Side-chain swaps in a nanobody against a class I SAM-dependent methyltransferase

Target methyltransferase: MNKKEHWETVYGTKTPEEVSWTQEVPQISLELIHSLSLKKNSKIIDVGGGNSKLVDFLLDEGFEDITVLDISGKALERAKKRLGEHANKVTWIETDIISFQPKENYDLWHDRAAFHFLTEPEQIQSYVDLVNEWVKGHVIIGTFSENGPEKCSGLSIKQYSPEQMEATFQKFEKMGCQTENHQTPFGTTQHFLFCRFKRRV

Starting nanobody: QVQLQESGGGLVQAGGSLRLSCKASGITSSIVVTTWYRQAPGKERELVALIYNRGIPFTVDSVKGRFTISRDNVQNTVYLEMNNLKPEDTAVYYCNAYSRADNADYWGQGTQVTVSS

Backbone model:
Amino acid sequence: MNKKEHWETVYGTKTPEEVSWTQEVPQISLELIHSLSLKKNSKIIDVGGGNSKLVDFLLDEGFEDITVLDISGKALERAKKRLGEHANKVTWIETDIISFQPKENYDLWHDRAAFHFLTEPEQIQSYVDLVNEWVKGHVIIGTFSENGPEKCSGLSIKQYSPEQMEATFQKFEKMGCQTENHQTPFGTTQHFLFCRFKRRV
Amino acid sequence: QVQLQESGGGLVQAGGSLRLSCKASGITSSIVVTTWYRQAPGKERELVALIYNRGIPFTVDSVKGRFTISRDNVQNTVYLEMNNLKPEDTAVYYCNAYSRADNADYWGQGTQVTVSS
């Protein structure tokens, strides 16, 4: 089963309560974004955003230029239905991230739990090349930590330490990392590492 | 349209407390988030705390544990309770309300907070 078929099946057959990554409030992501003091017209992309509620909060804060990217069209449709008429204020991109061809620079590149599905060095480098070329502001990356799971949704993931994350994004200055114990809808805990980066001058 | 009026600023000694109020009037049902900013002399305006219309609060790390944002929906007022005040909290505090229906920010005039040592 290829990557797109996998995620379309998940979102076609499972409710938000049946998947581990569901968040009612994306607390850490919002805290990190608030620390950046972005202008309302900043260009923001949520990579692997899927059915995430991050976009709902960003719209409520008045951000004007939000892109949500996901490989699963079904995940994006769930988010569009949830937003109703406000979905037309968001740019929706259905693509595999490693095939993504940006047309404009981003002020914020946010990725929670999408990057860590890239386990092969070539895939990781393709992602990093996109970030290096198209992100002129900030990067927020959330992955499973070294103390987190080694798989998600039956797929292998790559865990990261703060040092590995810094080594991965060398065009950016690591501004800090923090951890989170994500409580799944199933009552289990997944240990995350979030790091934020600023483009080097 | 929305109009905001801040109050509750003043002079206080370090370690003291103040409660700021941001009273909204006009079409207040259109507000989805209310934010307190502050601006010290010679510095850029910075976020202090915000509260969504659903009542979910956020505060920045520098004031976490000392400042609390809350909302009174009956009075259309958002409060910033400031405890254990420090000289570095000295600034003009501004209330902002974002209306998604209007696609507009509304600002108050600001209220001065001065913390002496």

The site lay mainly on two target helices, one bearing Gln27, Leu30, Glu31 and His34, the other Phe57, Asp60 and Glu61. Loops holding Lys39, Lys40, Gly62 and Glu64 bordered them. The nanobody's CDR2 spanned the helices, while CDR1 and CDR3 approached Asp60. Numbering runs sequentially along each chain, not by an antibody scheme.

None of these nanobodies was made or assayed, so all structures and binding effects are predictions. Each variant was built on the running best, initially the starting design, and compared with it.

1. Y52R, in CDR2, made predicted binding much weaker. Tyr52 had rested against the target's Phe57, Asp60 and Glu61 and hydrogen-bonded to Glu61. Arginine might seem suited to those acids, but the variant could not be placed reliably, suggesting that charge was no substitute for the ring.

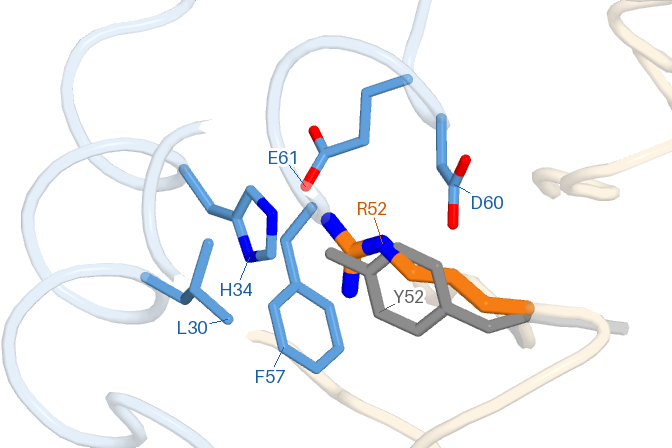
Y52R laid onto the earlier pose near target His34, Phe57, Asp60 and Glu61, with the old side chain gray, the new one orange and target residues blue. Dashes in these pictures mark polar contacts in a single prediction; the text goes by what most predictions agree on, which may be fewer bonds.

2. F58I, in CDR2, gave a far better predicted binder and became the running best. Isoleucine kept phenylalanine's contacts with target Gln27, Leu30 and Glu31 but left His34. The nanobody shifted, losing its Lys64 salt bridge to Glu31, while its Tyr52 reached Leu30 and hydrogen-bonded to His34. The smaller side chain probably allowed a better seat on the helix.

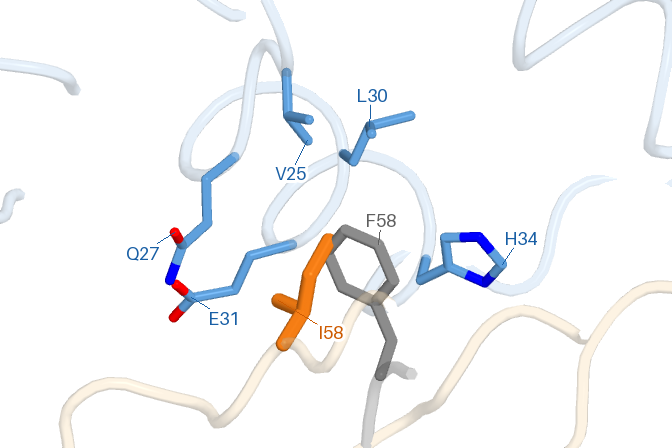
F58I beside target Gln27, Leu30, Glu31 and His34.

3. L50K and Y52W, both in CDR2, sharply lowered predicted affinity. Leu50 had lain against target His34, and Tyr52 had hydrogen-bonded to His34 and Glu61. No dependable pose emerged. Burying a charge or enlarging the ring could each have been responsible.

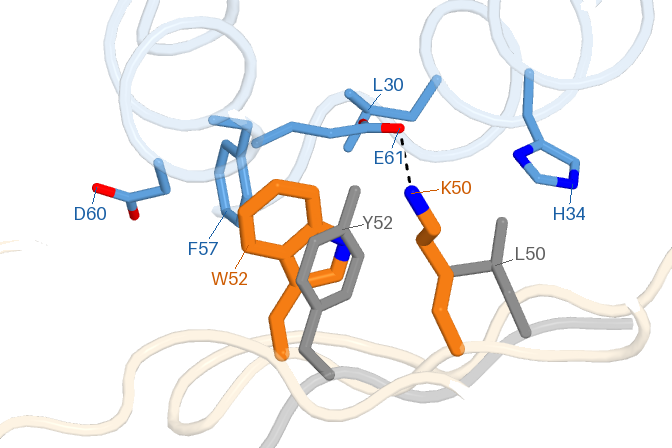
L50K and Y52W near target Leu30, His34, Phe57 and Glu61.

4. With Y52F and T59N in CDR2, predicted binding was greatly reduced. Phe52 still met target Phe57 and Glu61 but, lacking a hydroxyl, lost the hydrogen bonds to His34 and Glu61. Binder position 59 only grazed the target with either residue. The missing hydroxyl was the likelier cause, though it was not isolated.

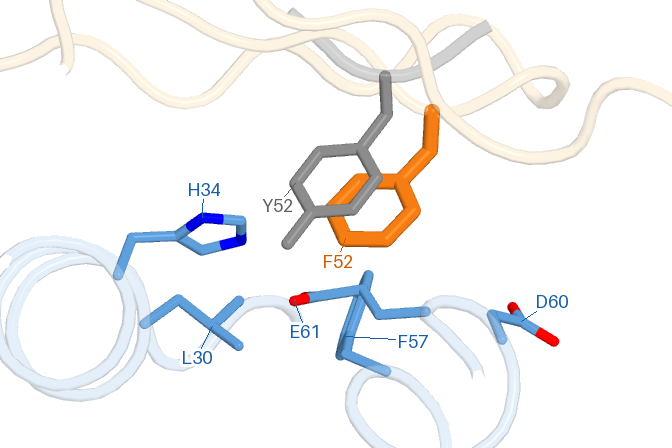
Y52F among target Leu30, His34, Phe57, Asp60 and Glu61.

5. R54Y with I58V, again in CDR2, produced a much poorer predicted binder. Arg54 had only brushed target Phe57, whereas Ile58 had covered Gln27, Leu30 and Glu31. Valine may have been too short, but the pose was uncertain and neither swap could be blamed alone.

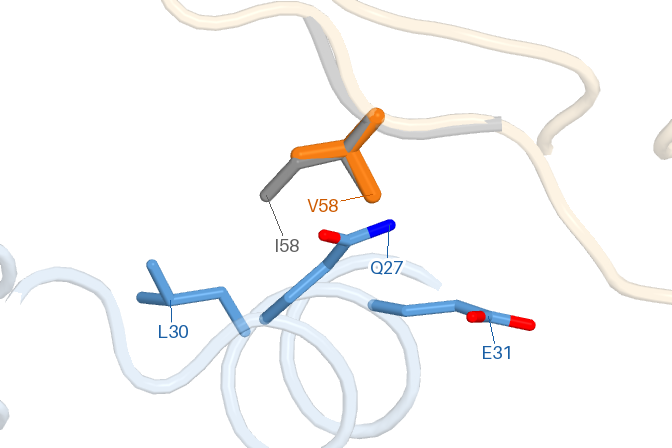
I58V laid onto the earlier pose beside target Gln27, Leu30 and Glu31.

6. R54L by itself was predicted to weaken binding. Arginine's light touch on target Phe57 gave way to no consistent contact. So small a change explained little, although a positive charge may have helped near this acidic surface.

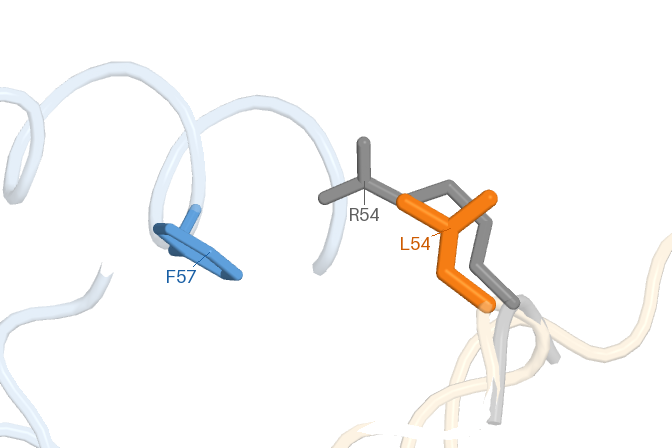
R54L near target Phe57.

7. After D105F, in CDR3, predicted affinity was far lower. Aspartate had skimmed target Lys40, while phenylalanine settled against Glu61 and Gly62. The binder's Tyr98 lost touch with Lys40, and its Tyr52 lost the hydrogen bond to His34. Phe105 and Tyr98 may have competed for the same patch.

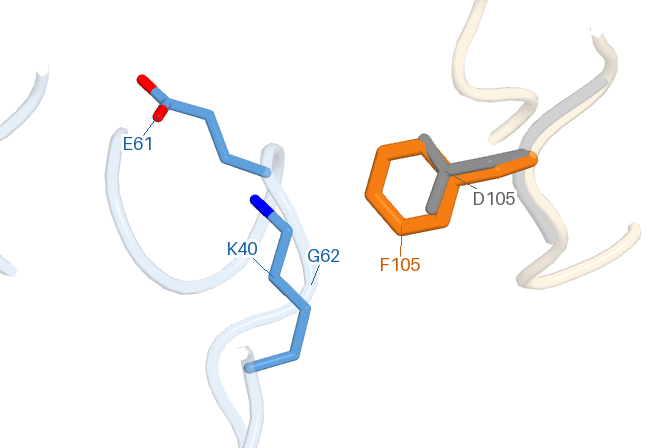
D105F near target Lys40, Glu61 and Gly62, with the old binder laid onto the new pose.

8. Y98S, in CDR3, improved predicted binding and was carried forward. Tyrosine had leaned on target Lys40, Glu61 and Gly62, whereas serine simply hydrogen-bonded to Lys40. Removing the ring apparently let other binder residues close in: Asp105 formed a salt bridge with Lys40, Asn103 reached Gly62, and framework Tyr37 hydrogen-bonded to the His34 backbone.

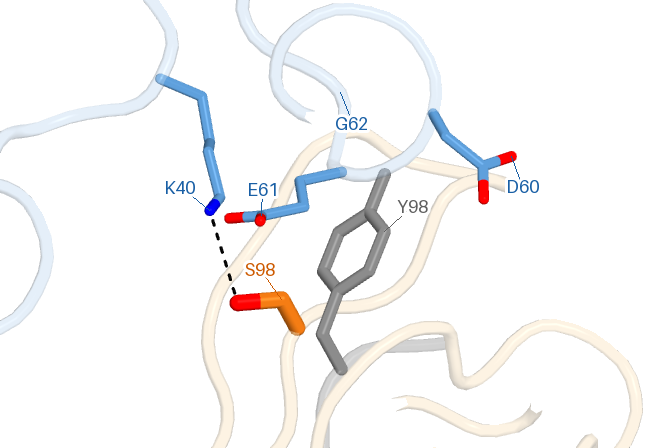
Y98S beside target Lys40, Asp60, Glu61 and Gly62.

9. N103R and D105F together, in CDR3, gave stronger predicted binding, and both joined the running best. Asn103's hydrogen bond to target Glu64 became a salt bridge with arginine, which also touched Lys40. Phe105 gave up aspartate's salt bridge to Lys40 and lay along Lys39 and Lys40, whose long carbon chains can support a ring. The binder's Ser98 gained a hydrogen bond to Glu61. Neither swap could take sole credit, but phenylalanine now sat differently than in variant 7, perhaps because Tyr98 was gone.

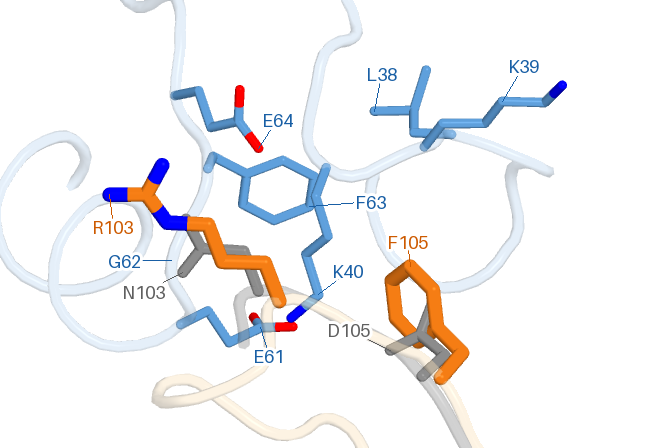
N103R and D105F beside target Lys39, Lys40, Gly62 and Glu64.

10. R103Y was predicted to weaken binding greatly. Tyrosine could not keep the salt bridge to target Glu64 and moved to Leu59, His86 and Lys89. The nanobody shifted, and its Tyr37 lost the bond to His34. The charge pair had probably helped hold CDR3 in place.

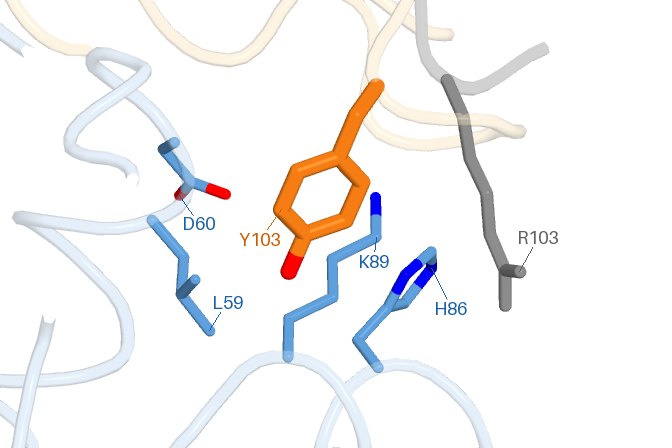
R103Y near target Leu59, Asp60, His86 and Lys89, with the old binder laid onto the new pose.

11. V32E, in CDR1, left predicted affinity much lower. Valine had nestled against target Asp60 and Glu61. Glutamate brought its negative charge close to Asp60, and the likely repulsion came with a shifted pose that broke framework contacts with Glu31, His34 and Ser35.

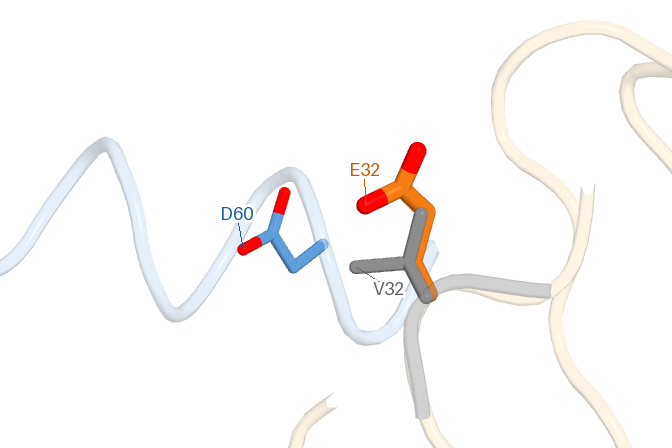
V32E beside target Asp60, with the old binder laid onto the new pose.

12. I58H made a poorer predicted binder. Histidine hydrogen-bonded to target Glu31 but abandoned isoleucine's contacts with Gln27 and Leu30. The polar bond apparently did not repay the lost nonpolar fit.

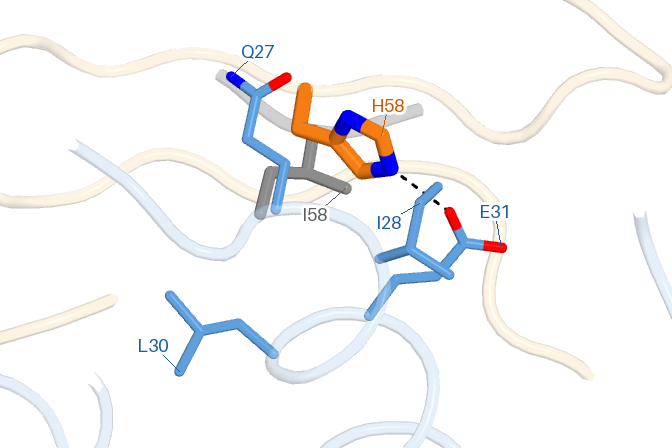
I58H beside target Gln27, Leu30 and Glu31.

13. Predicted binding was far weaker with S98P. Proline still touched target Glu61 but could not reproduce serine's hydrogen bonds to it and Lys40, and it may have distorted the backbone. The pose shifted, putting the binder's Arg103 near the like charge of target Lys89.

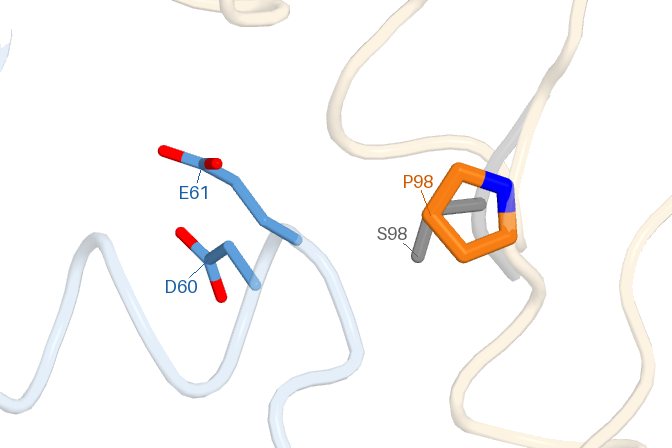
S98P near target Asp60 and Glu61, with the old binder laid onto the new pose.

14. V32L in CDR1 and S99G in CDR3 greatly reduced predicted binding. Leucine kept valine's contact with target Asp60 but not Glu61, while binder position 99 remained peripheral. The pose moved, and framework contacts with the His34 helix were lost. Extra bulk or a looser loop could have been the cause.

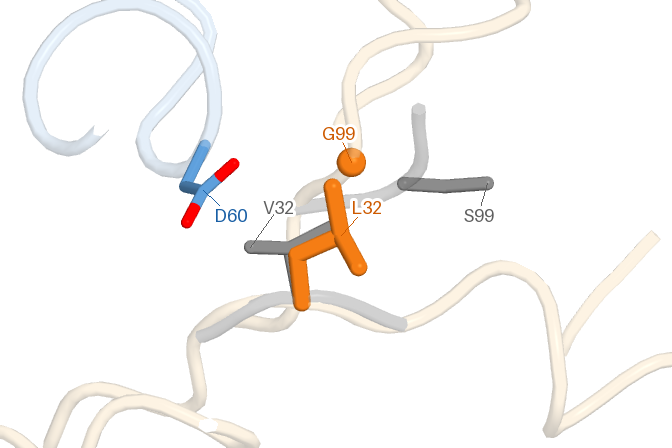
V32L and S99G with target Asp60, the old binder laid onto the new pose.

15. F105Y left predicted binding essentially unchanged, and Phe105 was retained. Tyrosine stayed against target Lys40 and traded the Lys39 contact for a hydrogen bond to the Leu38 backbone. The binder's Ser98 lost its bond to Glu61. Gains and losses seemed to cancel.

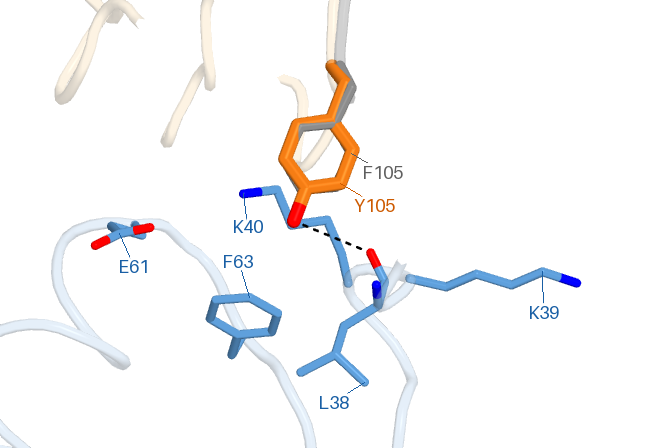
F105Y beside target Leu38, Lys39 and Lys40.

16. L50I yielded a much poorer predicted binder. Both side chains touched target His34, and the Ser98 bond to Glu61 that disappeared had also gone harmlessly in variant 15. The contacts therefore did not explain the drop, though isoleucine's branch near the backbone may have fitted badly.

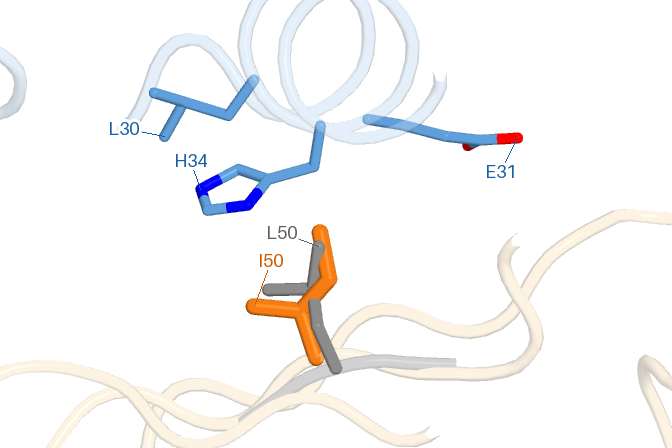
L50I near target Leu30, Glu31 and His34.

17. With F105L, predicted affinity was far lower. Leucine kept target Lys40 but lost Lys39, and the binder's Ser98 switched its hydrogen bond to the Glu61 backbone. Tyrosine had also lost Lys39, without penalty, so the flat aromatic face or tyrosine's compensating bond probably made the difference.

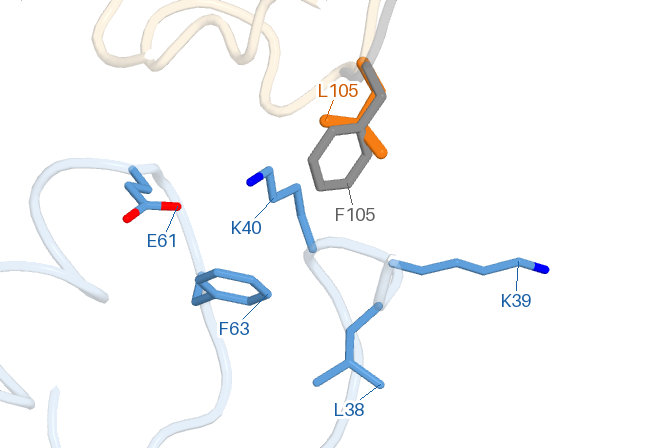
F105L beside target Leu38, Lys39 and Lys40.

18. V33H, in CDR1, was predicted to weaken binding severely. Valine had touched only target Glu61. Histidine hydrogen-bonded to it and also reached His34, while the binder's Ser98 lost its Glu61 bond. These contacts gave no clear explanation, but crowding or burial of a polar ring was possible.

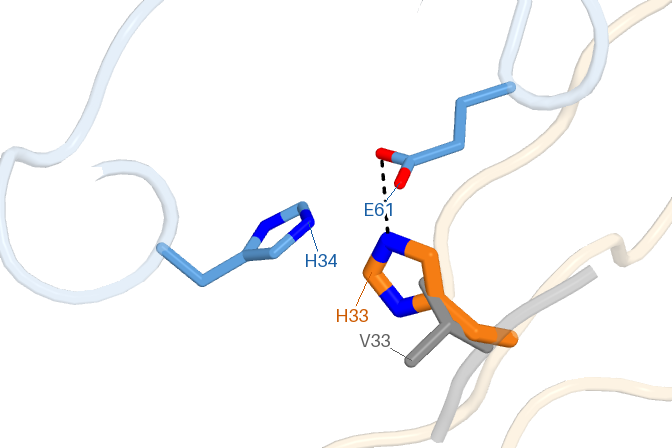
V33H with target His34 and Glu61.

The overall best was variant 9, carrying F58I, Y98S, N103R and D105F. It was a far better predicted binder than the start, with a confidently modelled interface.

Final nanobody: QVQLQESGGGLVQAGGSLRLSCKASGITSSIVVTTWYRQAPGKERELVALIYNRGIPITVDSVKGRFTISRDNVQNTVYLEMNNLKPEDTAVYYCNASSRADRAFYWGQGTQVTVSS

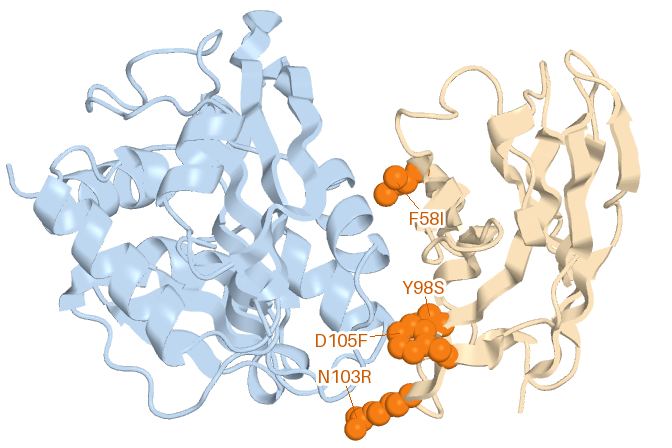
The final complex, with the target pale blue, the binder pale orange and side chains differing from the start as orange spheres.

On this target's helices, the predictions favored closely fitted binder side chains: isoleucine at 58 over Gln27, Leu30 and Glu31, leucine at 50 against His34, and valines at 32 and 33 by Glu61. Tyrosine was preferred at 52, with its ring on Leu30 and Phe57 and its hydroxyl bonded to His34, and arginine at 54 beside Phe57. In CDR3 they favored a small hydrogen-bonding serine at 98, arginine at 103 paired with Glu64 and, in that setting, phenylalanine or tyrosine at 105 along Lys40. The binder's Arg100, never varied, formed a salt bridge with Asp60.

The predictions disfavored negative charge beside Asp60, rings at binder positions 33 and 58, tyrosine or proline at 98, and even the modest change to isoleucine at 50. Extra hydrogen bonds were no guarantee of stronger predicted binding, and shape appeared to matter at least as much.